Biochemist: The target is the H/ACA RNA-protein complex protein Gar1 from Desulfurococcaceae: MWIPLYKIGNRVNYRNGALILIKIGYFLHRVPSGKLLVKLSTTNIPRLGSKVLNSKGEVIGFVCDIIGPVRSPFAVVKPVGAEVQVNQYEEVFLRR

The starting minibinder is: MSRELRRVEEAYERKYGPAPSSLPRYYRLYKLYRRFGADDPRVQRLAQELVDELVNDFGFPEEDARASVAVDFEAVEEVAEELEAEQ

In silico complex, binder last:
Amino acid sequence: MWIPLYKIGNRVNYRNGALILIKIGYFLHRVPSGKLLVKLSTTNIPRLGSKVLNSKGEVIGFVCDIIGPVRSPFAVVKPVGAEVQVNQYEEVFLRR
Amino acid sequence: MSRELRRVEEAYERKYGPAPSSLPRYYRLYKLYRRFGADDPRVQRLAQELVDELVNDFGFPEEDARASVAVDFEAVEEVAEELEAEQ
Repeated sequence: MWIPLYKIGNRVNYRNGALILIKIGYFLHRVPSGKLLVKLSTTNIPRLGSKVLNSKGEVIGFVCDIIGPVRSPFAVVKPVGAEVQVNQYEEVFLRR
Repeated sequence: MSRELRRVEEAYERKYGPAPSSLPRYYRLYKLYRRFGADDPRVQRLAQELVDELVNDFGFPEEDARASVAVDFEAVEEVAEELEAEQ
């Protein structure tokens, strides 16, 4: 599977016009309730209610919970609508 | 418990980052554990409910769910004991 990485090192950020995106992890799968399960891959743990964006800067949902072990957490994301499209392992972001 | 819970939540967040919605149940588990011990049915039941949530609602393998609950209980225990020592 081809996944381009355009940032090297410990910090992964996208710049899109006036929008600065901070990577927080990647989408794993939907859970039975229809919410999105995101594996958090950074110490930048989102607060509840945070907007979650795709790499284009489009809002895909909002953080409604943090779960899993304290040192290896997941975010539970309520999608903005049932038709939100994310592919497994796509990176997800907060807006600065 | 709301004042005590808020203090635990704030201390947890200073140390670990945003608290999960399950934090109140981990604090209740801590309180039950302190009063009645690990073998008490109420302690066992609440711990199992936390495990079952991870398995049934979030798709964790049972072994991972048990490990996660143990780790998060220990995190809450640590924070709560630190706050008690400061009083």

Structural biologist: Every structure and effect discussed here comes from a computer model of the interface and has not been measured.

Biochemist: Binder A75, in helix 4, just grazes target V70. What does A75E do to predicted binding?

Structural biologist: It weakens it greatly, and no reliable pose emerges. A long, charged side chain may fit poorly beside the nonpolar valine.

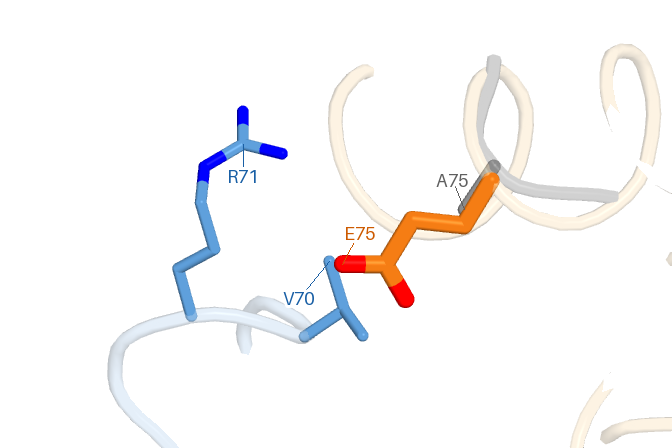
A75E, overlaid on the earlier pose near target V70 and R71, with the old side chain gray, the new one orange and target residues blue. Only one of the repeated predictions is pictured each time, with dashes for its possible hydrogen bonds; the discussion ignores those that don't recur across predictions.

Biochemist: Binder F58, in helix 3, rests on target I67 and V76. True or false: with F58V, predicted binding falls below the working design's.

Structural biologist: True, and by a wide margin. The model cannot place the binder confidently. Valine is probably too short to cover this hydrophobic patch on the target's strands.

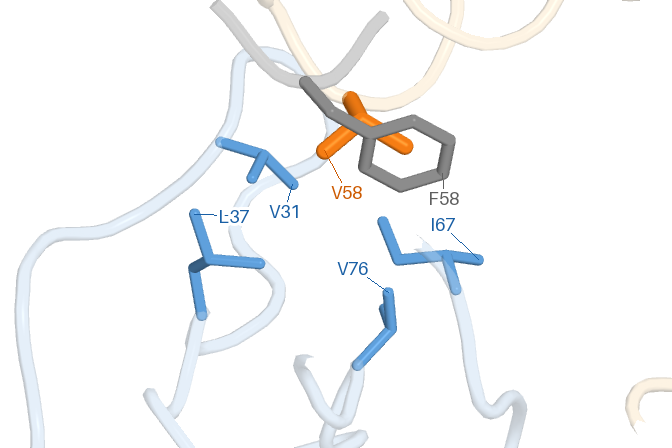
F58V with target V31, L37, I67 and V76.

Biochemist: Back at binder A75, next to target V70, does A75D give better predicted affinity than the working design has?

Structural biologist: No, far poorer, with an uncertain pose. Both acids fare badly, so charge or added bulk seems unwelcome here.

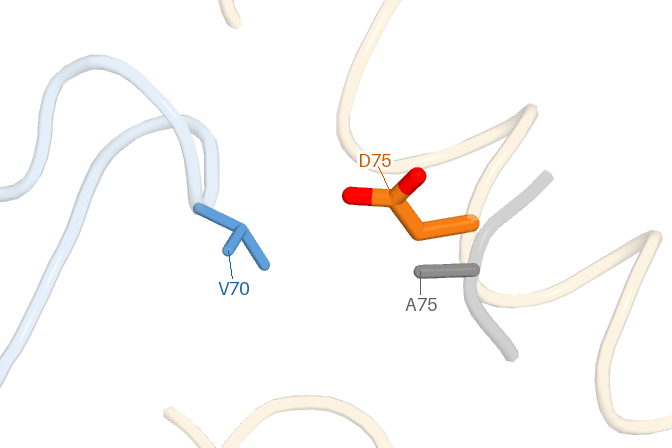
A75D beside target V70.

Biochemist: In binder helix 3, D57 brushes target V31 and P32, while F58 lies on target I67 and V76. Can D57W with F58L be regarded as beneficial?

Structural biologist: No, the pair is predicted to be highly detrimental, leaving no dependable pose. Losing the ring at 58 could explain it, but the bulky tryptophan may contribute.

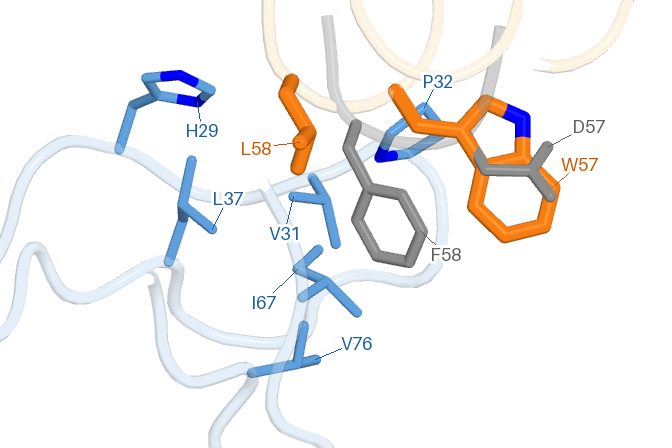
D57W and F58L with target H29, V31, P32, L37, I67 and V76.

Biochemist: Binder loop residue P20 lightly touches target D65 and I66. What does P20Y do to modelled binding alongside F58M, which replaces the ring on target I67 and V76?

Structural biologist: Binding weakens, and the placement is uncertain. Flexible methionine may be a poor substitute for a flat ring, though removing proline could also unsettle the loop.

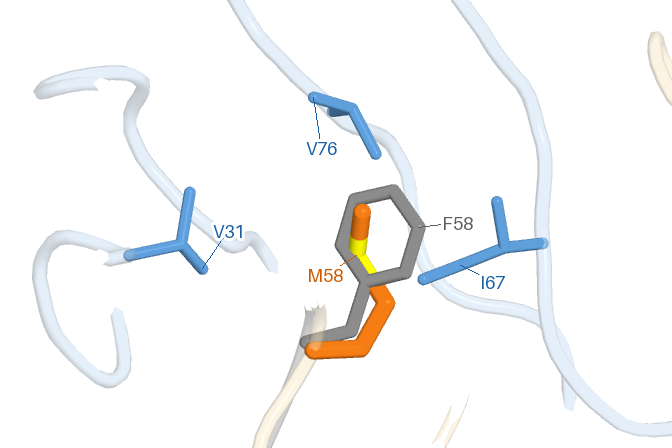
F58M, overlaid on the earlier pose near target V31, I67 and V76.

Biochemist: Binder F60, in a loop, contacts target I67, G68 and F74. Binder D72, in helix 4, lies against target P69 and hydrogen-bonds to the target's V70 backbone. True or false: F60M with D72L lowers predicted binding.

Structural biologist: True, sharply, and no convincing pose remains. An aromatic ring and a hydrogen-bonding side chain go together, so either loss could be responsible.

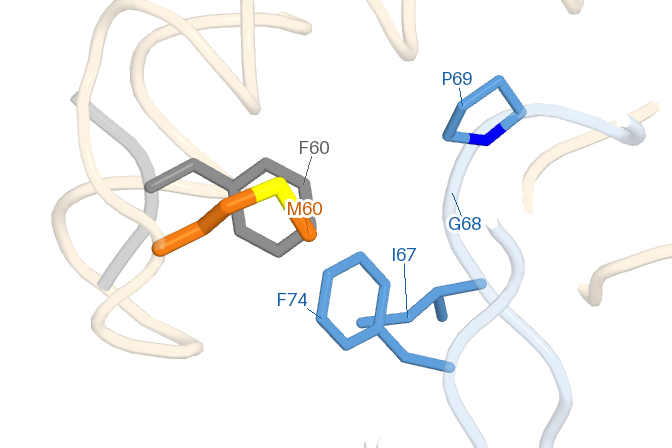
F60M with target I67, G68, P69 and F74.

Biochemist: Binder Y12, in helix 1, leans on target V70. Does Y12T improve expected affinity?

Structural biologist: No, it is poorer, with no trustworthy pose. Threonine probably cannot reach as far, and may also support the binder's own fold less well.

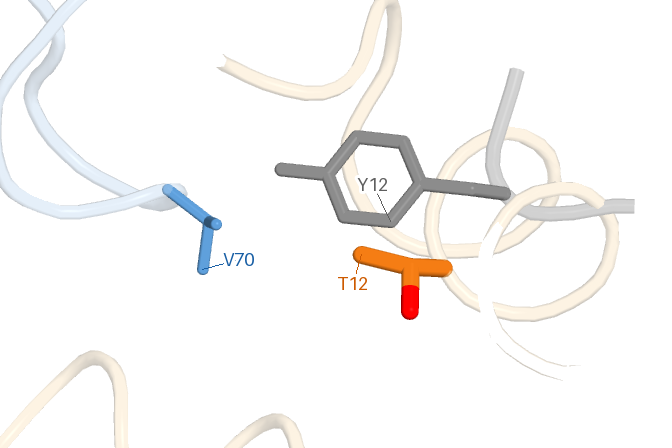
Y12T near target V70.

Biochemist: Binder P18, in a loop, nestles against target I45 and R47. Is P18D beneficial in the model?

Structural biologist: No, it is detrimental, and the pose is unresolved. Aspartate might seem a partner for arginine, but proline's rigid, nonpolar ring apparently suits this spot better.

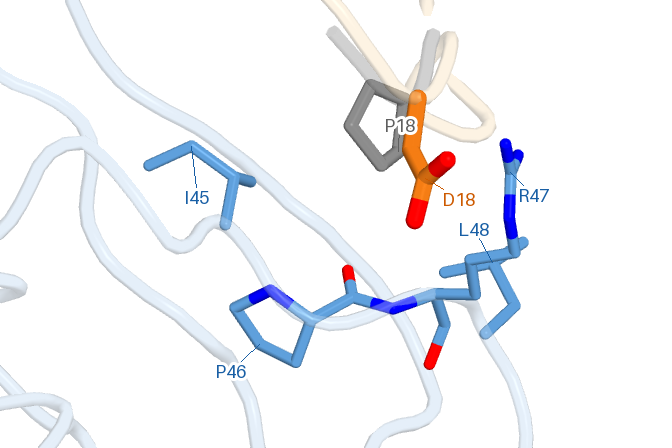
P18D, overlaid on the earlier pose near target I45, P46, R47 and L48.

Biochemist: What does F58Y do to predicted binding, given that binder F58 sits on target I67 and V76?

Structural biologist: It strengthens it, and the swap enters the working design. Tyrosine keeps both contacts and adds target V31. It likely preserves the flat face that valine, leucine and methionine lack, while reaching a little farther.

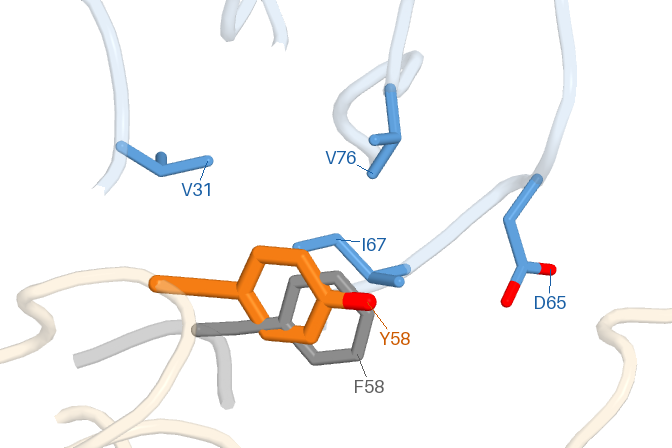
F58Y with target V31, D65, I67 and V76.

Biochemist: Binder D72 touches target P69 and bonds to the target's V70 backbone. True or false: with D72N, modelled binding is weaker than the working design's.

Structural biologist: False; it is stronger, so N72 is carried forward. Those contacts persist, joined by a hydrogen bond to the backbone of target G68. An amide can donate as well as accept hydrogen bonds, which plausibly suits this exposed backbone.

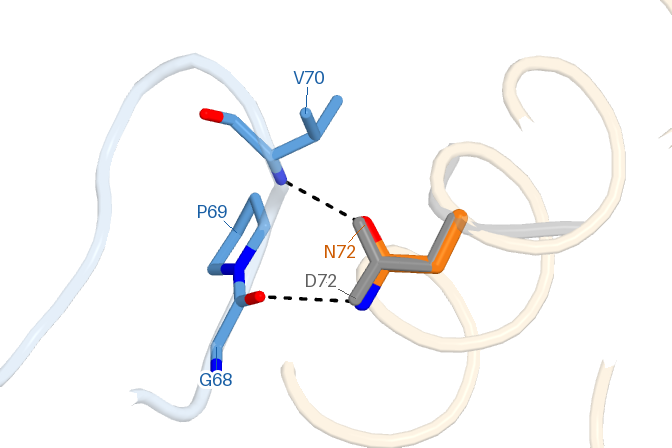
D72N with target G68, P69 and V70.

Biochemist: Binder Y58 covers target V31, I67 and V76, and binder F60 meets target I67, G68 and F74. Does Y58V with F60L raise predicted affinity?

Structural biologist: No, it drops steeply, and the model settles on no firm pose. Removing both rings probably leaves the surface around target I67 poorly covered, though their shares cannot be separated.

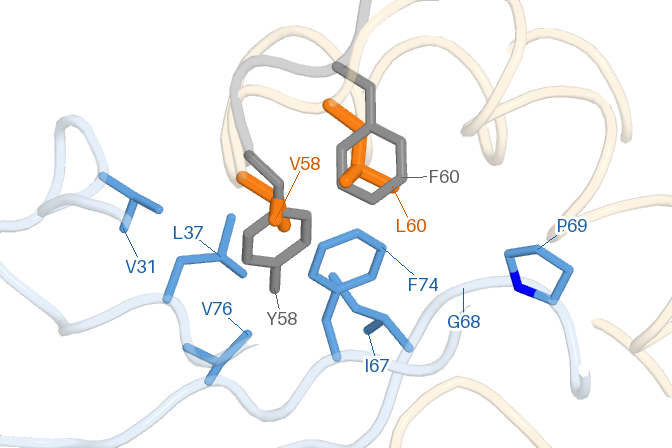
Y58V and F60L with target V31, L37, I67, G68, P69, F74 and V76.

Biochemist: Binder S21, in a loop, hydrogen-bonds to target D65 through both backbone and side chain. Can S21G be considered beneficial?

Structural biologist: No, it is predicted to be detrimental. Only the backbone bond survives. The missing hydroxyl is the likely cause, perhaps along with a floppier loop.

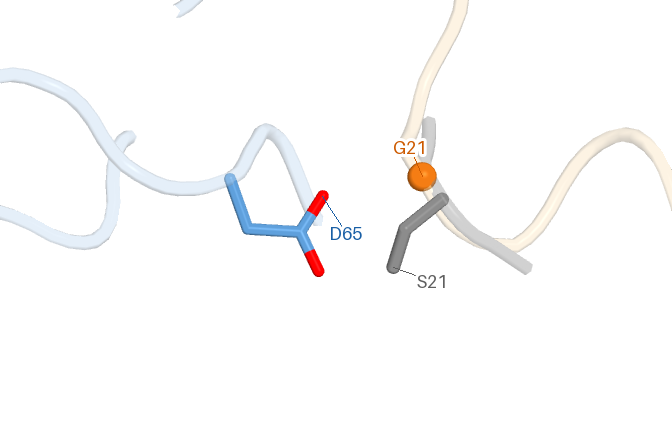
S21G beside target D65.

Biochemist: Binder loop residue G59 has no consistent target contact, and binder V71, in helix 4, touches target P69. What do G59L and V71E together do to computed binding?

Structural biologist: They strengthen it, and both join the working design. Binder L59 settles on target H29 and P32. Binder E71 lies along target P69 and V70 and hydrogen-bonds to the backbone of target V70 and R71. Around target V70, binder Y12 loses contact and binder N72 trades its hydrogen bond for packing. Either the added nonpolar contact or the new bonds could explain the gain.

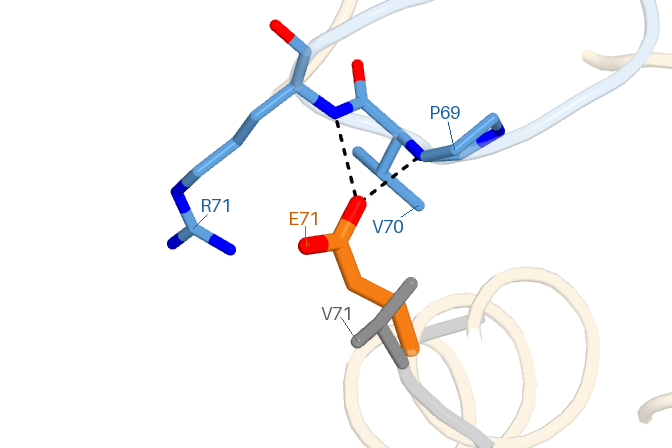
V71E with target P69, V70 and R71.

Biochemist: Binder F60 still contacts target I67, G68 and F74. True or false: F60Y leaves predicted binding below the working design's.

Structural biologist: True, far below. Tyrosine keeps target G68 and F74 but loses I67, while binder N72 reverts from packing to hydrogen bonding at target V70. Unlike position 58, this site may lack room or a partner for a hydroxyl.

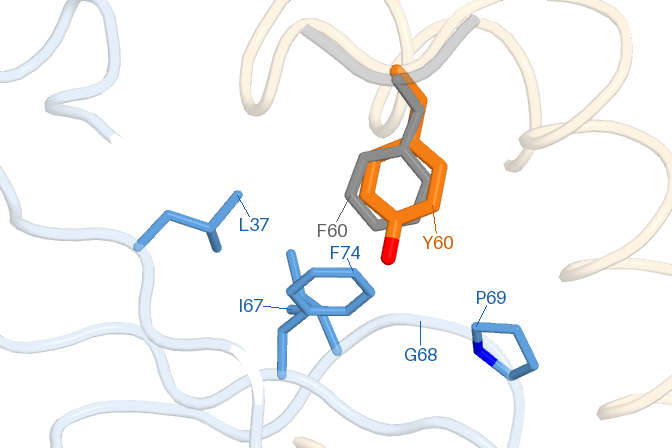
F60Y with target L37, I67, G68, P69 and F74.

Biochemist: In binder helix 4, S68 touches target G68 and P69 and bonds to that glycine's backbone. Binder E71 touches target P69 and V70 and bonds to the target backbone at V70 and R71. Does S68A with E71V improve predicted affinity?

Structural biologist: No, it is about equal, and the working design stays. Both residues lose their hydrogen bonds; alanine still touches target G68 and P69, valine only P69. Binder Y12 returns to target V70, and binder N72 regains its V70 bond and P69 contact in place of packing on V70, which may compensate. Since L59 remains, this hints that leucine matters in the earlier gain, without isolating it.

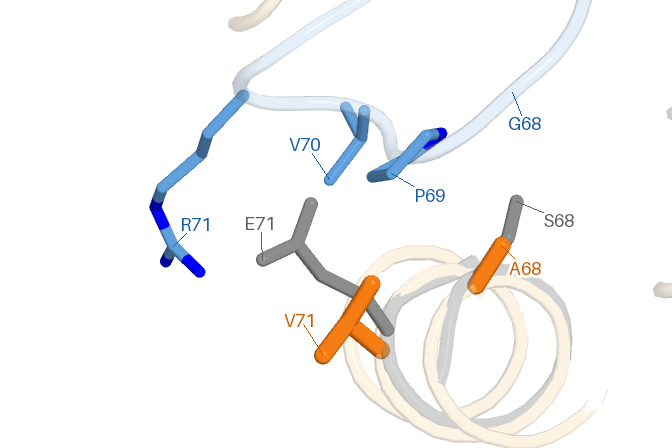
S68A and E71V with target G68, P69, V70 and R71.

Biochemist: Binder A19, in a loop, makes no lasting target contact, and binder N56, in helix 3, skims target P32. Is A19G with N56D beneficial?

Structural biologist: No, it is inconsequential in the model and is not kept. Binder G19 grazes target I66, and binder D56 still only skims target P32. A salt bridge appears between binder E13 and target R47, but the contacts do not explain why it brings no gain.

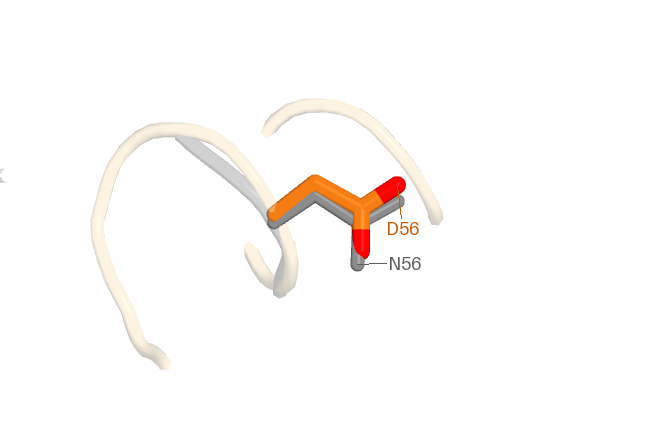
N56D, with no target residue close enough to be drawn.

Biochemist: Which design comes out best overall?

Structural biologist: The one carrying F58Y, G59L, V71E and D72N, which has a confidently modelled interface and is predicted to bind far better than the start: MSRELRRVEEAYERKYGPAPSSLPRYYRLYKLYRRFGADDPRVQRLAQELVDELVNDYLFPEEDARASVAENFEAVEEVAEELEAEQ

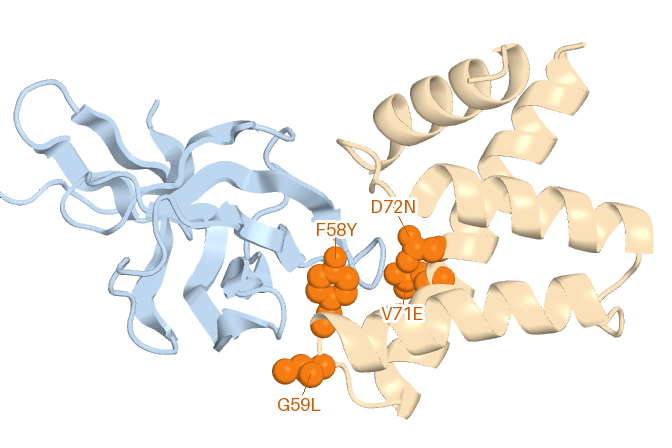
The final complex, with the target pale blue, the binder pale orange and the side chains that differ from the start as orange spheres.

Biochemist: So what does this target want from a binder?

Structural biologist: The predictions favor two aromatic rings around target I67, alongside binder L54: tyrosine at binder position 58, reaching target V31 and V76, and phenylalanine at 60, against target G68 and F74. Leucine at 59 extends that cover to target H29 and P32.

Along the target's G68 to R71 loop, they favor backbone hydrogen bonding, most clearly from asparagine at binder position 72. Binder S68 and E71 bond there too, but can be replaced together at little predicted cost. Binder Y16 packs against target V70, proline at 18 suits target I45 and R47, and serine at 21 suits target D65.

On the binder, the predictions argue against acids at 18 or 75, threonine at 12, glycine at 21, valine at 58 and tyrosine at 60. Every other design that gives up a ring at 58 or 60 also fares worse, though always with a second swap present.